# A nanobody against a PTS EIIB domain protein

The starting design is a 118-residue nanobody set against helices and loops of a PTS EIIB type-1 domain-containing protein from Mycoplasmatota. All structures and outcomes here come from computer prediction, and none is measured.

Target: MKTSDKILMTFLTIITFGLIWIKWNKDKKHTKNTIYQLNKLPCDVEKLVENINLDNIVSIKKTSTRIIIQIKDSTLVNQQAIKDTKGVSGLFISSQSISIIFGEYTSAVYEELLKIKDK

Starting binder: EVQLVESGGGLVQAGGSLRLSCAASGSISSFNSQRWYRQAPGKQRELVASIFSDGTTNYVDSVKGRFTISRDNAENTLYLQMNSLKPEDTAVYYCWDRPRGSLYTSYWGQGTQVTVSS

Modelled complex:
Amino acid sequence: MKTSDKILMTFLTIITFGLIWIKWNKDKKHTKNTIYQLNKLPCDVEKLVENINLDNIVSIKKTSTRIIIQIKDSTLVNQQAIKDTKGVSGLFISSQSISIIFGEYTSAVYEELLKIKDK
Amino acid sequence: EVQLVESGGGLVQAGGSLRLSCAASGSISSFNSQRWYRQAPGKQRELVASIFSDGTTNYVDSVKGRFTISRDNAENTLYLQMNSLKPEDTAVYYCWDRPRGSLYTSYWGQGTQVTVSS
């Protein structure tokens, strides 16, 4: 009974510690994500759309830190105006896409872009 | 509402020049971007040049160095200076306008014919 009790106590300790660690890391990660994804817009998103041209936008996607816009023609884009937009920390342009790094503002800007496009 | 009227088209020999004008009826402060398009018979309408309200311009590769888009804000008029014209520049040229704050609305002119003879 002593040996089986020690094994059981050790097993429960390992499981309990692992579950606490997983929950603690999950809570930390969730708290970090909440803090780093701001609900406030860093810029005038209608002005951002003017610099891309709404009729030039095919589709809009996001990652955790980027907004990726498929476009018809990169010559319709005012690159420098986008680079100078508050909240933009990076810009990559190809012939058929724009990738804009918005960091913690990504979700807020994405939602506003969808409202403008779907109107 | 914006109304656009193109002028300055016509017949010209290869190597010649034309200046297209597009008069807009809206206020000078209302434009966000303006463009010239062209459409040759049997072809799709294509962008030629664009200008933004901040003065930024873009051109399609086939006209770079030959065509210049510009604007007279006092006259509310868009221009396209076309130099070194080639027969392949033959098309109907259209001006296009998007007023400032008008994300969903744009306006087209009726077009002006440009014919470049060889």

Residues are numbered sequentially along each chain, without an antibody scheme. The binder's CDR1 meets target Glu50 and Asn53, CDR2 lies along the target loop from Thr75 to Asn78, and CDR3 reaches the stretch from Glu46 to Asp55, along with Ile116 and Lys119. Each round makes one change to the parent sequence, the best binder design so far.

## CDR3 and CDR1 around target Glu50

The first round makes Leu103→Arg in CDR3, where leucine rests against target Glu46, Val49 and Glu50. The predicted interaction suffers, and the change is dropped. The variant has no reliable placement on the target. Despite the nearby glutamates, this site may prefer a compact hydrocarbon to a long, charged side chain.

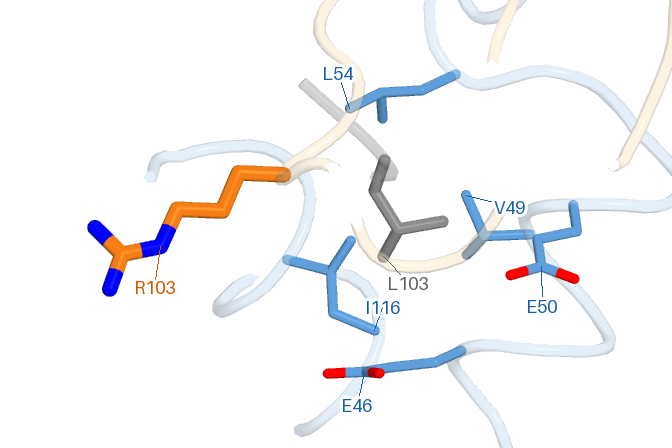
Leu103→Arg is laid onto the parent's pose near target Glu46, Val49 and Glu50, with the old side chain gray, the new one orange and target residues blue. These views use one predicted model apiece and draw its polar contacts as dashes; the text goes by what most predictions agree on, which may be fewer bonds.

Next, Asn32→Gly removes a CDR1 side chain that leans on target Glu50. This appears to boost predicted binding and enters the parent sequence. Glycine makes no lasting contact, but binder Asn58 gains a hydrogen bond to the backbone of target Val77, and binder Arg98 gains one to target Asn53. A smaller, more flexible residue may let the binder settle closer.

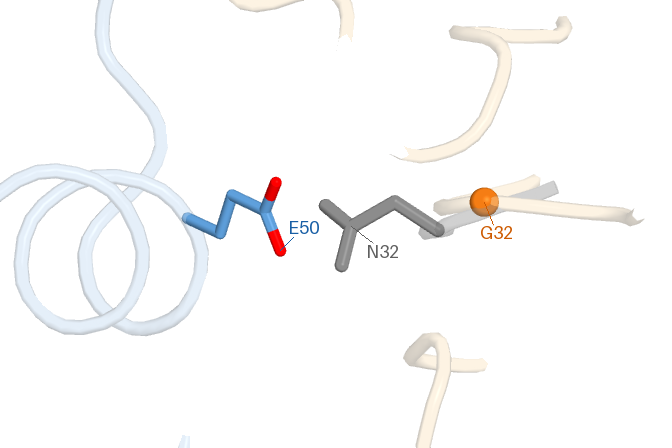
Asn32→Gly is shown beside target Glu50.

Next door, Ser33→Asn replaces a serine that now only grazes target Asn53. The binder is expected to gain affinity over its parent, and the change is kept. Asn33 hydrogen-bonds to target Asn53 and the backbone of Glu50. Its longer amide, both donor and acceptor, probably spans a gap that serine cannot.

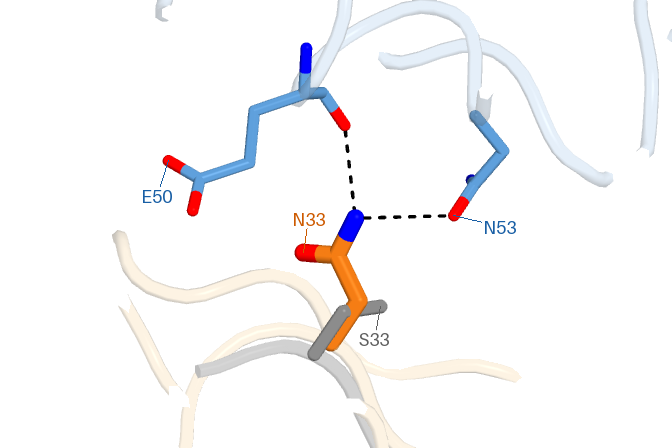
Ser33→Asn is shown with target Glu50 and Asn53.

In CDR3, Tyr104→Phe alters a residue that lies against target Leu54, Ile116 and Lys119 and hydrogen-bonds to the Ile116 backbone. The variant is predicted to bind far worse than the parent, so tyrosine stays. Phenylalanine still meets Leu54 and Lys119 but loses both interactions with Ile116. The missing hydroxyl presumably anchors the ring there.

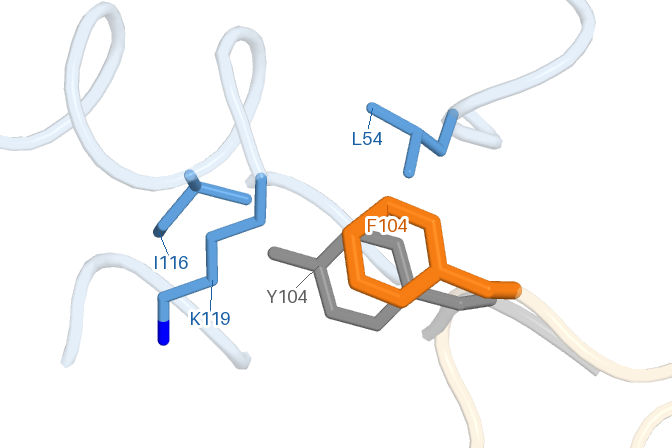
Tyr104→Phe is shown with target Leu54, Ile116 and Lys119.

## CDR2 and CDR1 along the target loop

Phe52→Met changes the CDR2 ring that sits against target Asn51, Leu76, Val77 and Asn78. In the model, this likely diminishes binding a great deal, and it is discarded. No dependable binding arrangement emerges. Methionine is hydrophobic too, but its flexible chain may be a poor substitute for a flat, rigid ring.

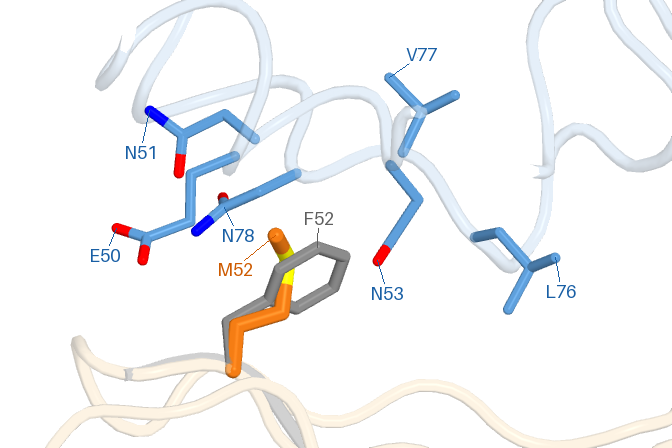
Phe52→Met is overlaid on the parent's pose near target Asn51, Leu76, Val77 and Asn78.

Phe52→Trp puts a larger ring on the same patch. The modelled interaction suffers badly, and phenylalanine remains. Tryptophan keeps target Leu76, Val77 and Asn78 but loses Asn51, while binder Asn33 loses its bond to the target's Glu50 backbone. The extra bulk seems to disturb the neighbouring fit, so aromatic character alone looks insufficient.

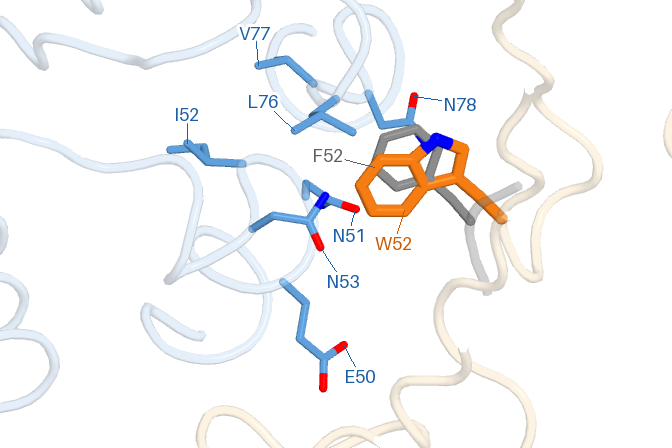
Phe52→Trp is shown with target Glu50, Asn51, Leu76, Val77 and Asn78.

Back in CDR1, Asn33→His replaces the amide that bonds to target Asn53 and the Glu50 backbone. This appears to compromise predicted binding severely and is rejected. The variant's position on the target is uncertain. Histidine can form hydrogen bonds, but its ring may be too bulky or wrongly angled for these partners.

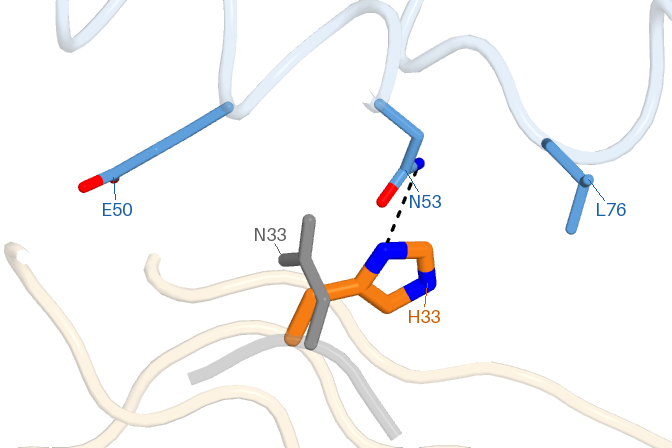
Asn33→His is shown with target Glu50, Asn53 and Leu76.

Thr56→Arg lengthens a CDR2 residue that touches target Asn78. Expected affinity is about level with the parent, which is retained. Arginine keeps Asn78, reaches target Gln80 and forms a salt bridge with target Asp84, while binder Phe52 slips off target Asn51. The gains and loss may cancel, or the bridge may be worth little, as is common for charges exposed to water.

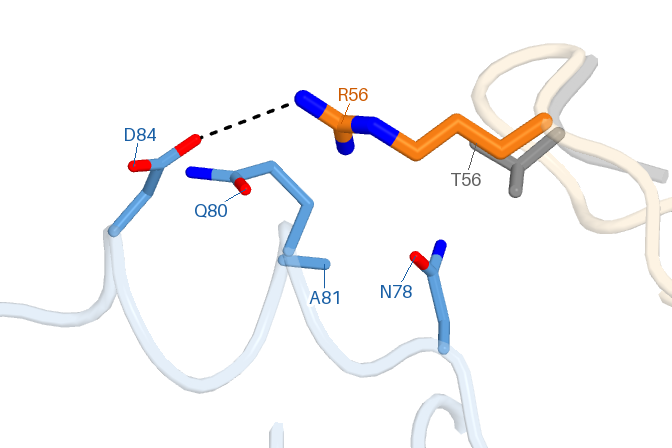
Thr56→Arg is shown with target Asn78, Gln80 and Asp84.

Phe52→Thr exchanges the ring lying on target Asn51 and Leu76 to Asn78 for a small polar side chain. Against the parent, it is predicted to bind far worse and is set aside. The model cannot place it with confidence. Threonine probably covers too little of the patch; together with methionine and tryptophan, it suggests that both size and shape matter here.

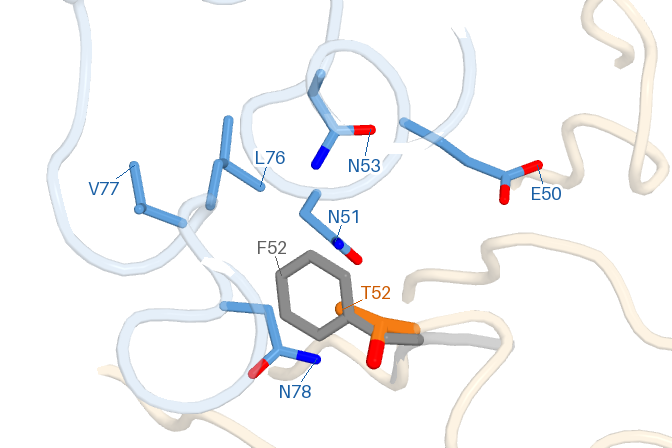
Phe52→Thr is overlaid on the parent's pose near target Asn51, Leu76, Val77 and Asn78.

## CDR3 and the contacts at target Asn78

Leu103→Phe enlarges the CDR3 side chain, which in this parent touches target Glu46 and Val49. According to the model, it likely diminishes binding, so leucine stays. The ring keeps both contacts and adds target Leu54 and Ile116, but binder Gly101 loses its backbone hydrogen bond to target Glu50. Accommodating the bulk may shift the loop, costing more than the added packing returns.

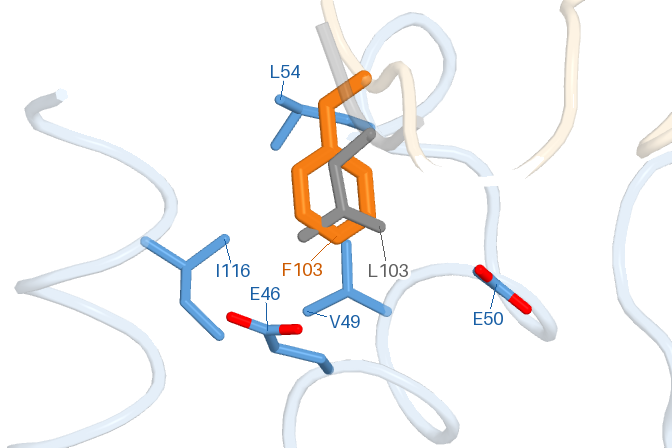
Phe in place of Leu103 is shown with target Glu46, Val49, Glu50, Leu54 and Ile116.

Asp54→Asn removes the charge from a CDR2 residue that hydrogen-bonds to target Asn78. The computed interaction suffers, and aspartate is retained. The bond survives, although binder Phe52 loses contact with target Asn51. That contact also disappears with Thr56→Arg at no net cost, so the explanation is unsettled. A carboxylate may simply be the stronger acceptor.

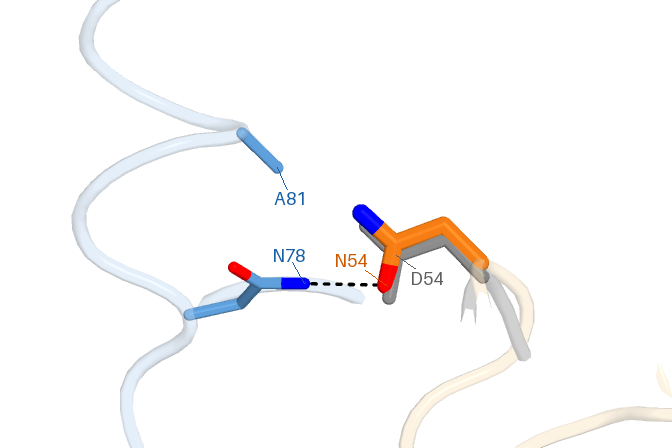
Asp54→Asn is shown with target Asn78 and Ala81.

Arg98→Gln replaces a CDR3 arginine that hydrogen-bonds to target Asn53 and forms a salt bridge with target Asp55. It appears to boost predicted binding greatly and joins the parent sequence. Glutamine only brushes Asn53, and binder Arg100 comes close to the like-charged target Lys47, so the contacts do not explain the gain. One possibility is relief of crowded positive charge, since binder Arg35 already engages Asn53 and Asp55.

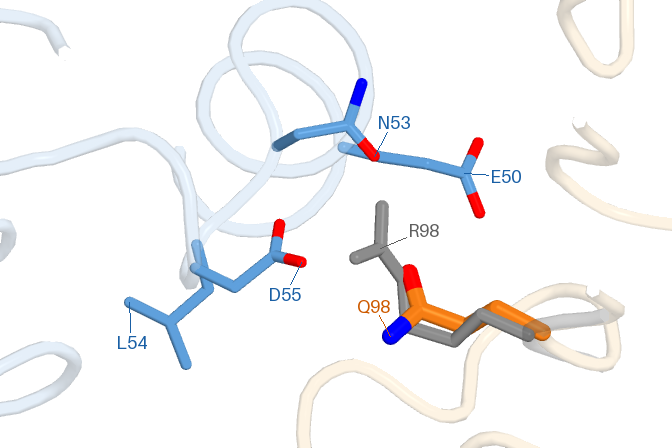
Arg98→Gln is shown with target Asn53, Leu54 and Asp55.

Thr56→Val swaps a hydroxyl for a methyl on the CDR2 side chain touching target Asn78. The binder is expected to roughly match its parent's affinity, and the change is not adopted. Valine makes the same contact. Since arginine is also tolerated, this position seems to demand little particular chemistry.

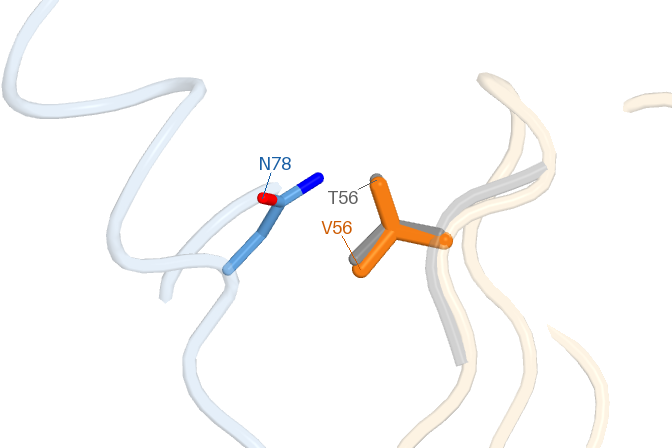
Thr56→Val is shown beside target Asn78.

## CDR3 and CDR1 against the target helices

Tyr104→Leu removes the ring that contacts target Leu54, Ile116 and Lys119, along with its bond to the Ile116 backbone. The variant is predicted to bind worse than the parent and is dropped. Like phenylalanine, leucine keeps Leu54 and Lys119 but loses Ile116, again pointing to the hydroxyl. The contacts leave unclear why its penalty is milder.

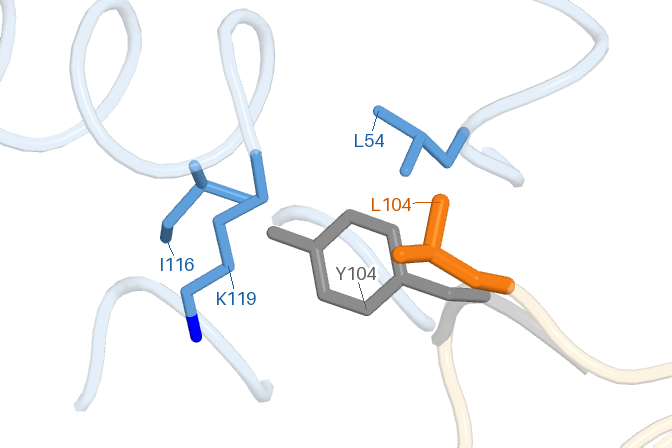
Tyr104→Leu is shown with target Leu54, Ile116 and Lys119.

Leu103→Tyr introduces a ring and hydroxyl where leucine now meets target Glu46, Val49 and Glu50. The model indicates that this likely diminishes binding, and the parent stands. Tyrosine hydrogen-bonds to Glu46 and reaches target Leu54 and Ile116, but gives up Val49 and Glu50. Arginine, phenylalanine and tyrosine are all larger than leucine, which suggests a size limit.

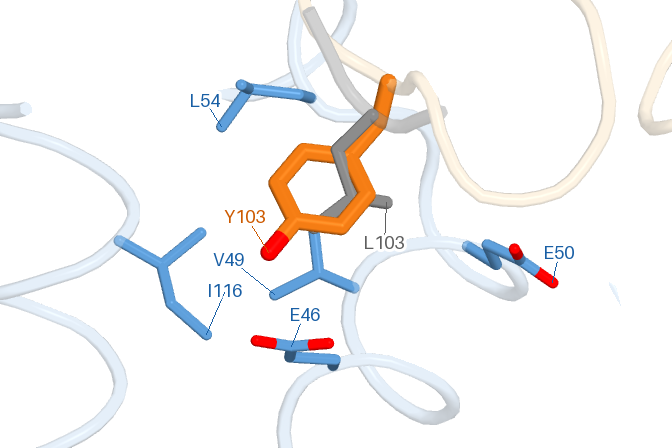
Leu103→Tyr is shown with target Glu46, Val49, Glu50, Leu54 and Ile116.

Asn33→Ala trims away the CDR1 amide bonded to target Asn53 and the Glu50 backbone. The predicted interaction suffers greatly, so asparagine stays. Alanine makes neither bond and scarcely reaches Asn53. Binder Phe52 also leaves target Asn51, and binder Arg100 moves away from target Lys47. Set beside serine and histidine, this suggests that the site needs both asparagine's reach and its bonding geometry.

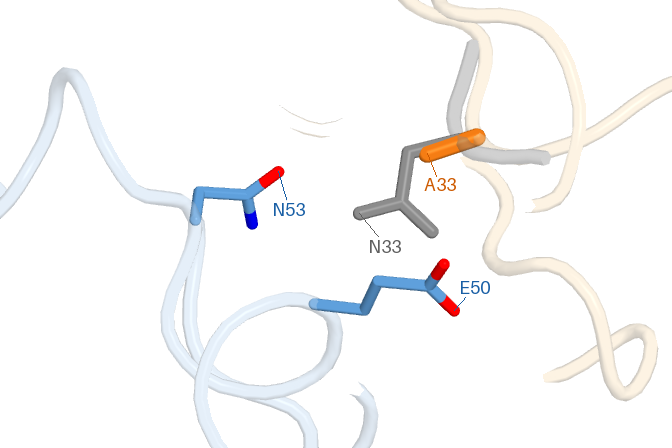
Asn33→Ala is shown with target Glu50 and Asn53.

## The whole interface

The best design carries Asn32→Gly, Ser33→Asn and Arg98→Gln. It is predicted to bind far better than the starting design, with a confidently modelled interface.

Final binder: EVQLVESGGGLVQAGGSLRLSCAASGSISSFGNQRWYRQAPGKQRELVASIFSDGTTNYVDSVKGRFTISRDNAENTLYLQMNSLKPEDTAVYYCWDQPRGSLYTSYWGQGTQVTVSS

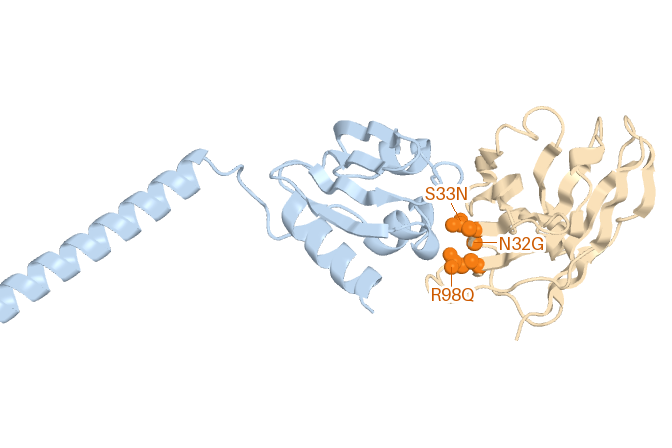
The final complex shows the target in pale blue and the binder in pale orange, with side chains that differ from the start as orange spheres.

The predictions favor a binder built around Asn33, Phe52 and Tyr104. Position 33 wants an amide linking target Asn53 to the Glu50 backbone. Position 52 wants a phenyl ring against target Asn51 and Leu76 to Asn78. Position 104 wants a ring whose hydroxyl can reach the target's Ile116 backbone.

Around these, the predictions favor glycine at 32, aspartate at 54, neutral glutamine at 98 and compact leucine at 103, while 56 accepts threonine, valine or arginine. Binder Arg35 and Asn58 supply further polar contacts, though their importance is untested. The models argue against resizing 33 or 52, enlarging 103, removing the hydroxyl at 104 and keeping arginine at 98 for its salt bridge. On this target, an added contact is no guarantee of better predicted binding.